# Substitutions in a minibinder against a bacterial response regulator domain

The starting design was a 65-residue, two-helix minibinder set against a bacterial response regulatory domain-containing protein.

Target: MKEKILVVDDEEGIRFSFAELLKSEGYSVATADSLKNCRSIVDQENFDLIILDVGLGSENSIEAMDELKNRQPHCGIVVITGNPRVQGLVNARNRGAIDYLVKPVHRASLLYNVKKSLASQAKINQMR

Starting design: DEKEILKIILKSLEESFPILFGVYQEMEKEGLAEDSEVKKLIAKIMFSLNNSIIEVEFLIEEEEQ

Backbone model:
């Protein structure tokens, strides 16, 4: 099975390390360095999971979640942040995020969370 | 069975989350500083609770296979 994952993070090192790790596990991976880039990519391709960084410069990623879910209703969203905030957690949960991860996210934790998130979203999609 | 125990745990965790958020909101309404140790503690508990909820949900889904 080759699930397709979009990694959205403005930090090049994180984008490359997450993408390479996920590719090594057999996933198809695309990357975006901004919400603008993310929007362009999701207009062109369908994804099973988006790993979405909260701290994308001046843009609020959590507020964009409704737009992304409308564009790809079968895609799961996992929020990741280096600056966790309670309101961010609550907003992410209320907008349907599968998980809320705090950086740094180690290799084993990323792989476990991705596997878990894909399984959860696939179950939700089967119920529809 | 284990699936029913997990559902009971999940219900308890899900009920706790909004209670803690309510406490957090009252602390903000009362003007507690962002560096308040109690405010930080409640935030830490809420993040841990969220992680546990997701883990329990995943375990329930594996039992349904």
């Amino acid at each position: 099975m080759k699930e397709k994952i979009l990694v959205v993070d403005d930090e090049e090192g994180i984008r490359f390390s997450f993408a390479e790790l996920l590719k090594s596990e057999g996933y198809s991976v695309a990357t975006a360095d901004s919400l603008k880039n993310c929007r362009s990519i999701v207009d062109q391709e369908n994804f099973d999971l988006i790993i979405l960084d909260v701290g994308l410069g001046s843009e609020n990623s959590i507020e964009a979640m409704d737009e992304l879910k409308n564009r790809q209703p079968h895609c799961g969203i996992v929020v990741i942040t280096g600056n966790p905030r309670v309101q961010g957690l609550v907003n992410a949960r209320n907008r349907g995020a599968i998980d809320y991860l705090v950086k740094p996210v180690h290799r084993a934790s990323l792989l476990y969370n991705v596997k878990k998130s894909l399984a959860s979203q696939a179950k939700i999609n089967q119920m529809r | 069975d284990e699936k029913e125990i997990l559902k009971i745990i999940l219900k308890s965790l899900e009920e706790s989350f909004p209670i803690l958020f309510g406490v957090y909101q009252e602390m903000e309404k009362e003007g507690l500083a962002e560096d308040s140790e109690v405010k930080k503690l409640i935030a830490k508990i809420m993040f841990s609770l969220n992680n546990s909820i997701i883990e329990v949900e995943f375990l329930i889904e594996e039992e349904e296979q």

Structures and changes in binding were computed from modelled interfaces, and none was measured. Below, residues numbered 84 and above belong to the target, and the rest to the binder.

Binder helix 1 laid F17, F21 and Y24 against the target helix carrying V86, L89, V90 and R93. Helix 2 ran from that patch, past target D99 and Y100, to a second helix bearing Y112, K116 and K123. Each variant was compared with the parent, the best design up to that point.

## F21L, N51Q and F58Y

F21 had packed on target V86 and V90, N51 had grazed D99 and Y100, and F58 had rested on Y112 and K116. The variant ranked better and became the parent. L21 retained only V90, while Y58 kept both partners. Q51 hydrogen-bonded to D99 and the Y100 backbone, so its longer reach may have helped, though its effect was not isolated.

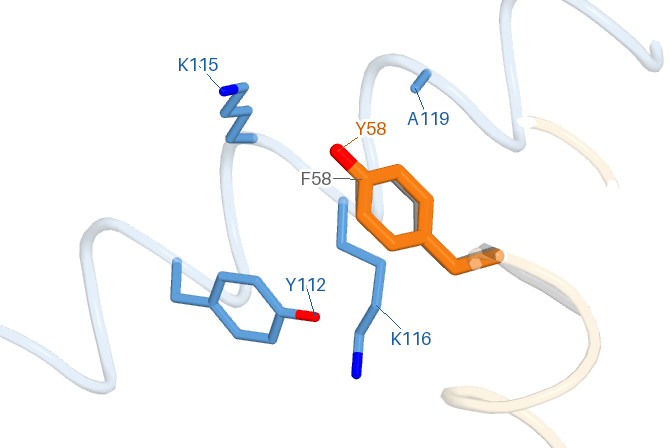
F58Y near target Y112 and K116, with the old side chain gray, the new one orange and target residues blue. Each close-up shows one of several predicted models, with close polar atoms joined by dashes; a bond that most other predictions lack is treated as absent in the text.

## N50F and I53L

On helix 2, N50 had packed on target L89 and hydrogen-bonded to R93, which I53 only brushed. This pair ranked far worse. The model could not place the binder reliably, leaving no new contacts to interpret.

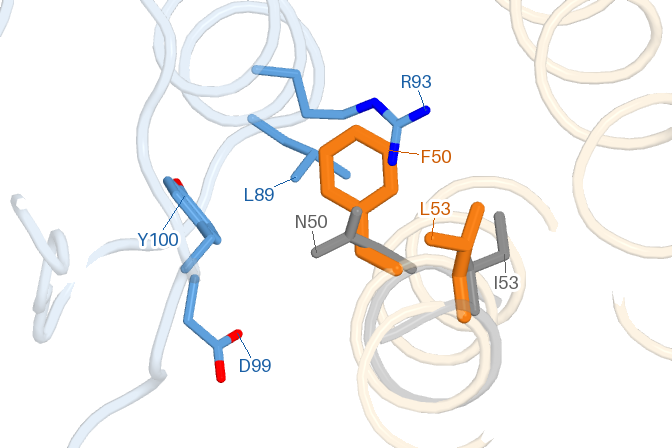
N50F and I53L, overlaid on the parent's pose, near target L89, R93 and Y100.

## F17W and E61N

F17 had lain against target L89 and R93, and E61, late in helix 2, against K123. The result ranked better, and both substitutions were kept. W17 and N61 held the same partners. Binder N50 gained packing on R93 and Y58 on A119, while L21 lost V90. The broader indole may have covered leucine and the arginine stem more fully.

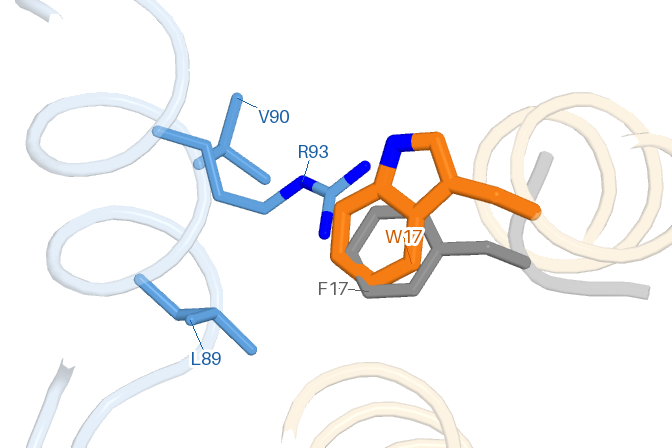
F17W beside target L89, V90 and R93.

## D35G, N50F and I53L

Loop residue D35 had made no lasting target contact, N50 had packed on L89 and R93 with a hydrogen bond to the latter, and I53 had skimmed R93. The variant ranked far worse and was dropped. F50 touched L89, R93 and Y100 but lost the hydrogen bond, G35 and L53 added nothing, and W17 gained V90. The ring might have been crowded beside binder F47, or either accompanying substitution might have been costly.

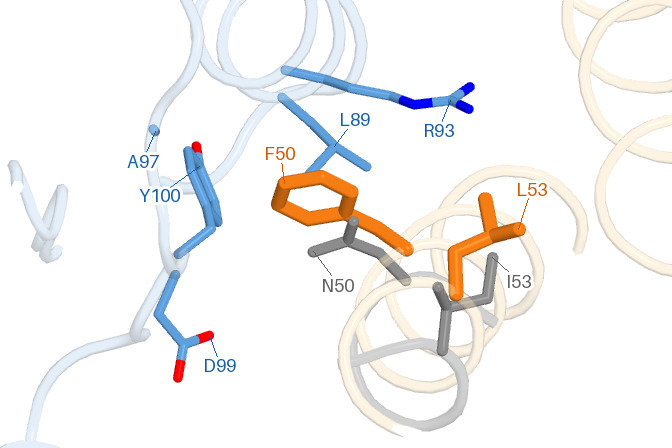
N50F and I53L near target L89, R93 and Y100.

## F47V and N50F

F47 had spread over target P84, R85, V86, L89 and Y100. One turn along, N50 had packed on L89 and hydrogen-bonded to R93. Together the substitutions ranked better, giving a new parent. V47 touched only Y100, and F50 packed on L89, R93 and Y100. Binder E14 gained a salt bridge to R93, and W17 reached V90. Shrinking residue 47 plausibly made room for the ring at 50, although the absence of I53L could also have mattered.

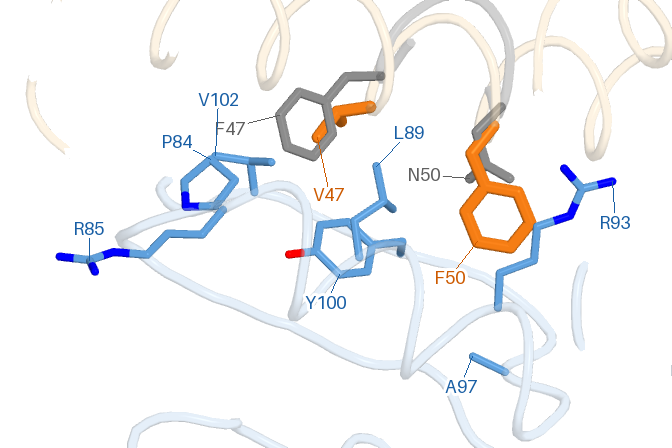
F47V and N50F against target L89, R93 and Y100.

## V47L and N61D

V47 had packed on target Y100, and N61 had scarcely reached K123. The variant ranked far worse, so the parent stayed. L47 contacted L89, Y100 and V102, and D61 packed on K123, but the E14 salt bridge disappeared. Leucine may have been too bulky beside F50, despite its extra contacts.

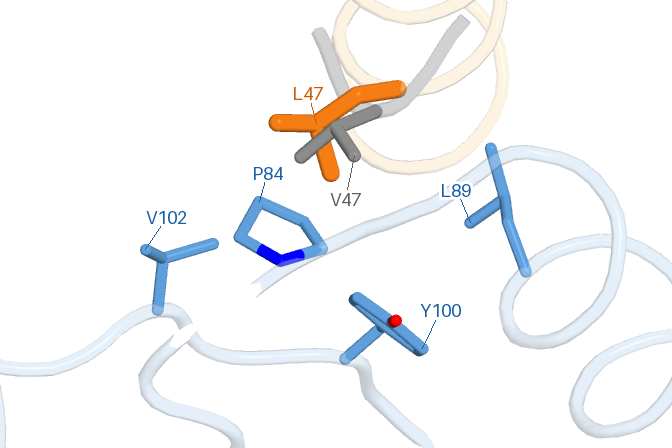
V47L among target L89, Y100 and V102.

## I42H, F50Y and E55Y

I42 had grazed target V86, and F50 had packed on L89, R93 and Y100. E55 had packed on and hydrogen-bonded to Y112 while forming a salt bridge with K116. The three ranked far worse and were discarded. H42 remained marginal, and Y50 added a hydrogen bond to the A97 backbone. Y55 merely packed on K116, making the loss of glutamate's polar contacts a likely cost.

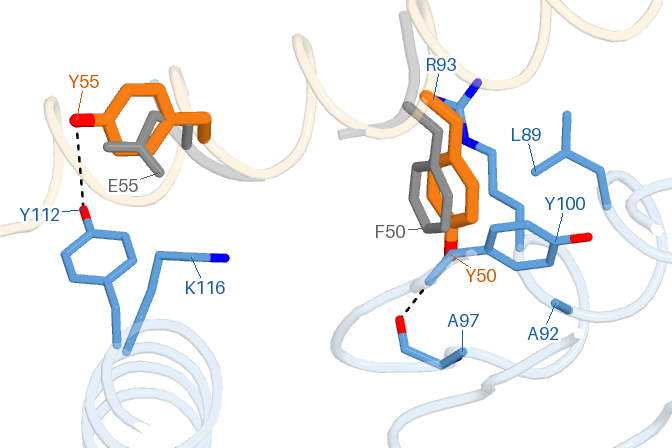
F50Y and E55Y near target A97, Y100, Y112 and K116.

## K40I and I42L

Early in helix 2, K40 had lacked a stable target contact and I42 had brushed V86. The ranking was about the same, and the parent was retained. I40 grazed R85, L42 packed on V86, and binder A43 met both, while E14 lost its salt bridge. These peripheral gains and losses may have cancelled.

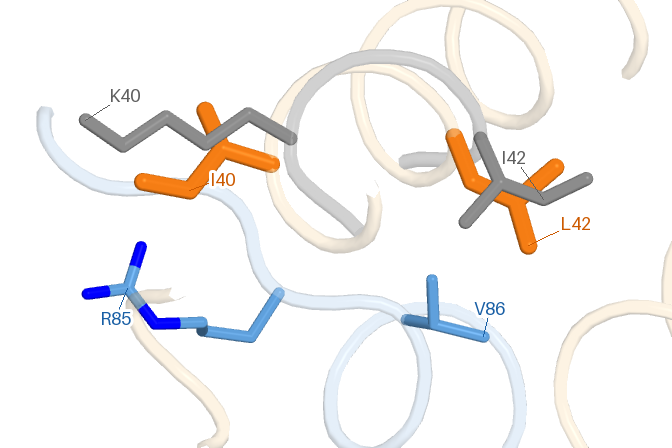
K40I and I42L beside target R85 and V86.

## E14D, I54M and E55R

E14 had paired with target R93, I54 had packed on D99, and E55 had engaged Y112 and K116. This variant ranked about level with the parent and did not replace it. D14 preserved the salt bridge, M54 added I98, and binder F50 reached D99. R55 lost the bridge to K116 but still packed on and hydrogen-bonded to Y112, suggesting that the tyrosine contact mattered more than the charge.

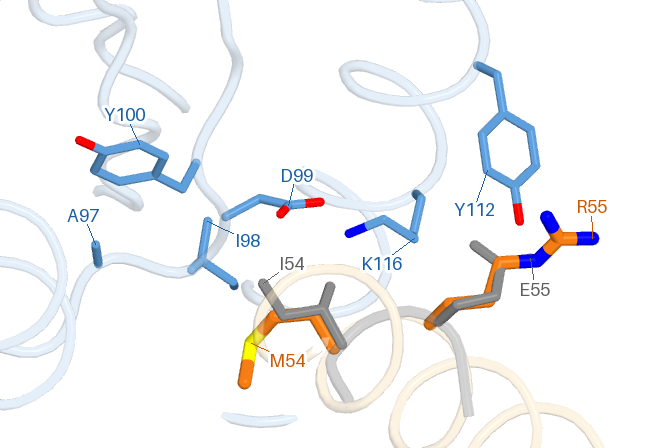
I54M and E55R near target I98, D99, Y112 and K116.

## V47A and Y58L

V47 had rested on target Y100 and Y58 on K116. Replacing both ranked far worse, and neither change was kept. A47 touched L89 and Y100, L58 still met K116, and binder A43 gained R85 and V86. The contacts did not explain the drop, though smaller side chains may have filled the interface less well.

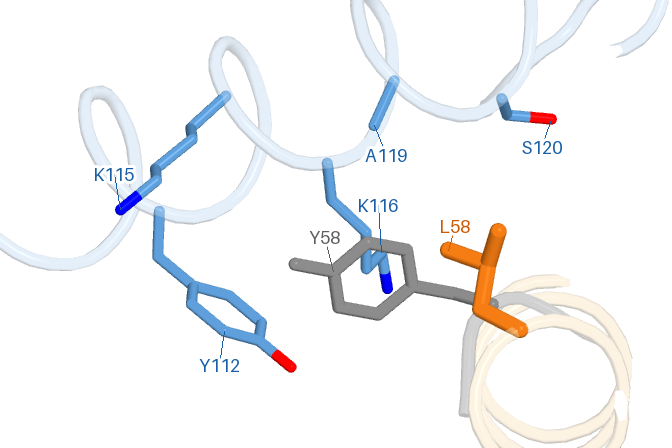
Y58L beside target Y112, K116 and A119.

## Q51L and I54L

Q51 had hydrogen-bonded to the backbone of target Y100, and I54 had packed on D99. The double leucine ranked far worse and was set aside. L54 kept D99, L51 only packed on Y100, and E14 lost its salt bridge. Leucine's side chain cannot hydrogen-bond, so it probably left a backbone group on the target strand without a partner.

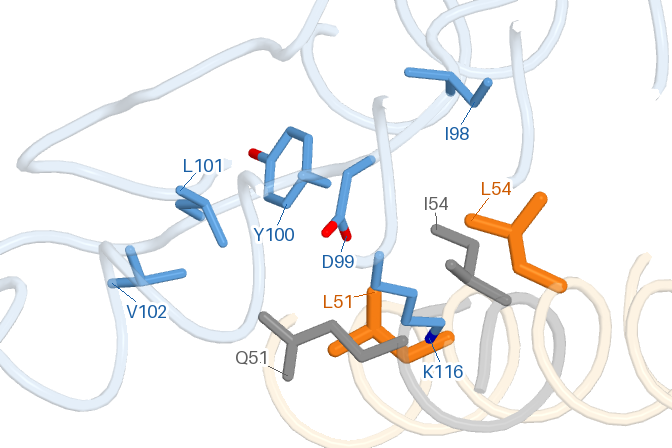
Q51L and I54L along target D99, Y100 and L101.

## I9R and V38A

Neither I9 in helix 1 nor V38 in helix 2 had consistently touched the target. The variant ranked better and took over as parent. R9 and A38 also stayed clear of the target, and the only gain was binder A43 packing on R85. Any benefit was probably indirect, perhaps through how the helices settled together.

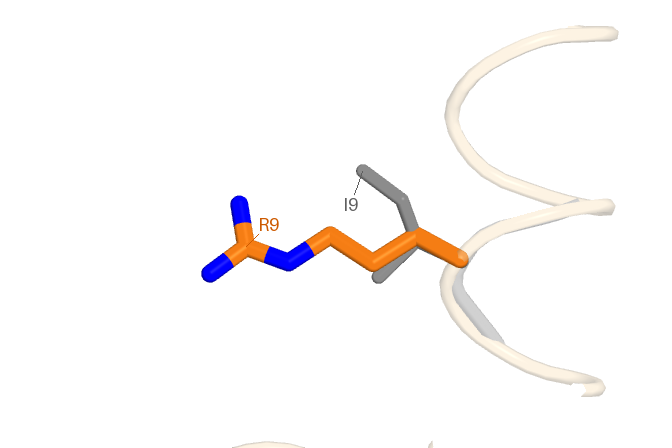
I9R, with no target residue close enough to be drawn.

## W17D and M46N

W17 had covered target L89, V90 and R93, and M46 had packed on V86. The substitutions ranked far worse and were rejected. No trustworthy pose emerged. Two short polar side chains presumably could not cover this largely hydrophobic patch, even with R93 available to pair with aspartate.

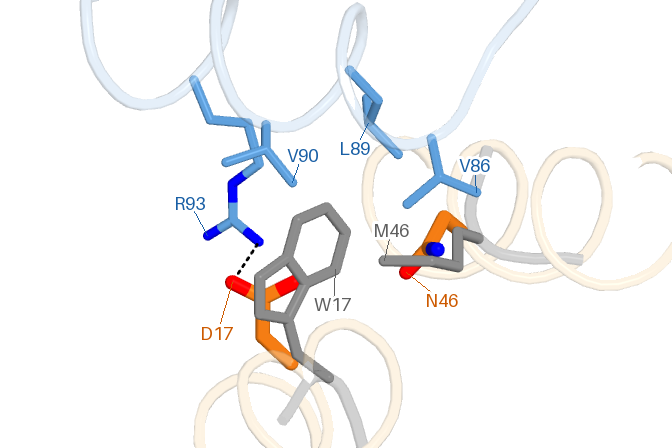
W17D and M46N near target V86, L89, V90 and R93.

## Q51E and E55V

Q51 had bonded to the target's Y100 backbone, and E55 to Y112 and K116. Against the parent, this ranked far worse and went no further. E51 formed a salt bridge with K116 but lost the backbone bond and sat near the like-charged D99. V55 only packed on K116, and binder V47 lost a contact with L89. Charge repulsion and the lost hydrogen bonds could each have contributed.

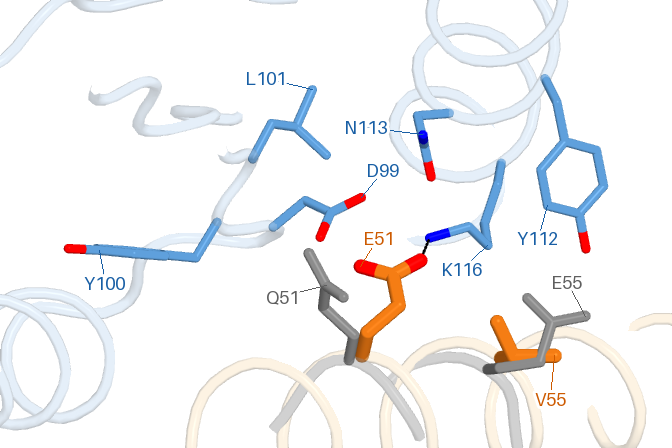
Q51E and E55V near target D99, Y100, Y112 and K116.

## E28H and I53L

E28 in helix 1 had hydrogen-bonded to target Q87, and I53 had lightly touched R93. The pair ranked worse and was not adopted. H28 had no stable partner, and L53 remained marginal. Binder V47 gained P84, but E64 lost its salt bridge to K123. The missing polar contacts offered one explanation, though I53L had now appeared in three poorer variants.

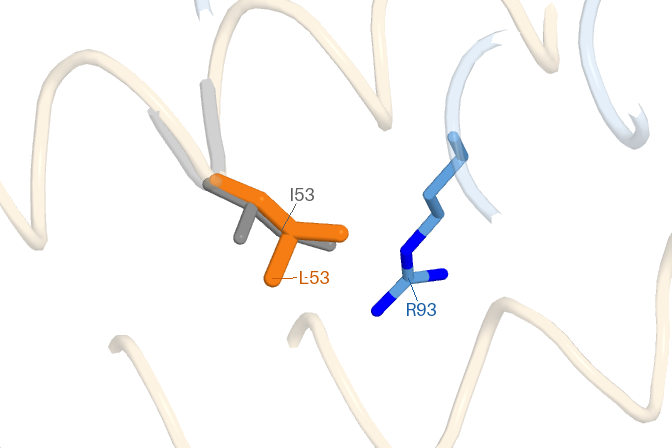
I53L beside target R93.

## M46V and Y58H

M46 had packed on target V86 and Y58 on K116. The outcome was a far worse ranking, leaving the parent in place. V46 touched V86 and L89, and H58 kept K116, but binder W17 lost V90 and V47 lost L89. Valine's branching may have disturbed neighbouring packing, and histidine offered less surface to the lysine stem.

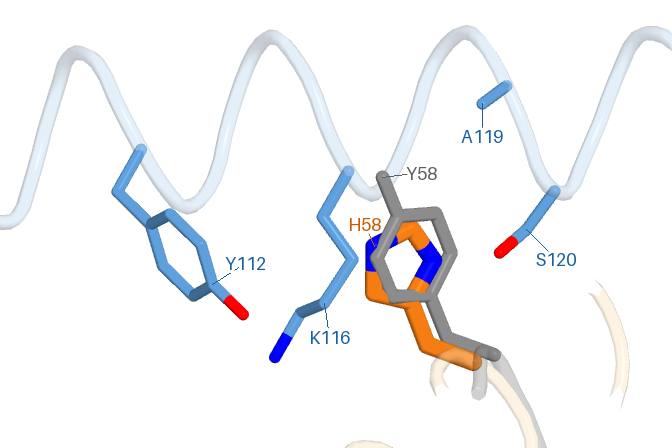
Y58H near target Y112 and K116.

## E34Y and N61Y

Loop residue E34 had leaned on target R85, and N61 on K123. The two tyrosines ranked worse and were not carried forward. Both kept those partners, and Y61 added A119. The contacts gave no clear reason, although removing an acid beside R85 may have been unfavourable.

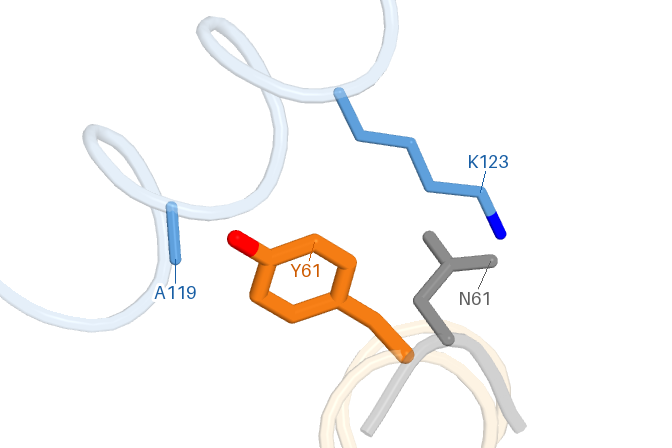
N61Y beside target A119 and K123.

## K3L, K39E and I54A

K3 had stayed away from the target, K39 had grazed V86, and I54 had packed on D99. The ranking hardly moved, and the parent stood. L3 remained distant and A54 kept D99. E39 formed a salt bridge with R85, packed on V86 and hydrogen-bonded to its backbone. Binder L21, I42 and V47 gained V90, V86 and P84 respectively, while F50 lost L89. Gains at the edge may have offset thinner central packing.

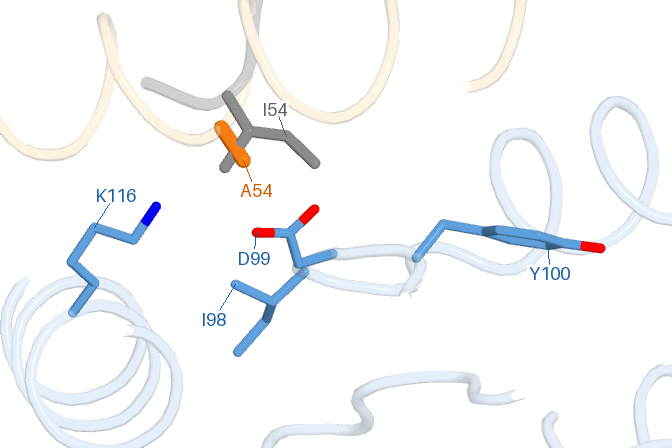
I54A near target I98, D99 and Y100.

## The resulting design

The best design was the parent established by I9R and V38A, which also carried F17W, F21L, F47V, N50F, N51Q, F58Y and E61N. It ranked far better than the start, with a confidently predicted interface.

Final design: DEKEILKIRLKSLEESWPILLGVYQEMEKEGLAEDSEAKKLIAKIMVSLFQSIIEVEYLINEEEQ

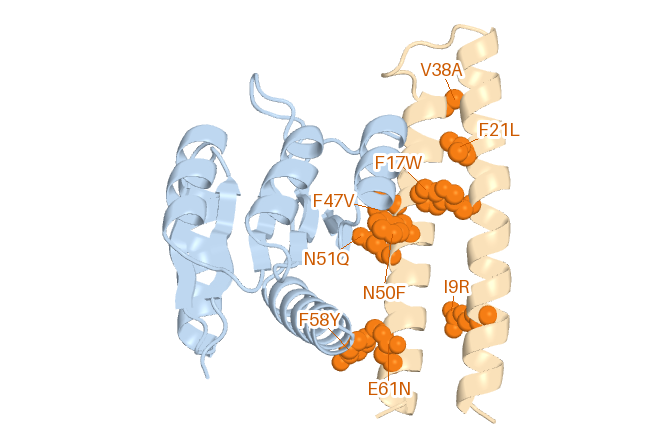
The final complex, with the target pale blue, the binder pale orange and side chains that differ from the start as orange spheres.

## What this target wants

Because substitutions came in groups, preferences at single positions remained inferences. The predictions favoured hydrophobic cover over target V86, L89, V90, the R93 stem and Y100. The binder supplied it with a large aromatic at 17, methionine at 46, and phenylalanine at 50 paired with valine at 47.

Further along helix 2, they favoured a neutral amide at 51 to reach the target's Y100 backbone, a long polar side chain at 55 to hydrogen-bond with Y112, and a large aromatic at 58 against K116. Position 54 appeared more tolerant. At the rim, binder E28, E34 and E64 met target Q87, R85 and K123.

The predictions disfavoured short polar residues on the hydrophobic patch, an acid at 51 beside target D99, bulk at both 47 and 50, and side chains at 51 or 55 that gave up their hydrogen bonds. Leucine at 53 appeared only in poorer variants, and extra contacts alone did not reliably improve predicted binding.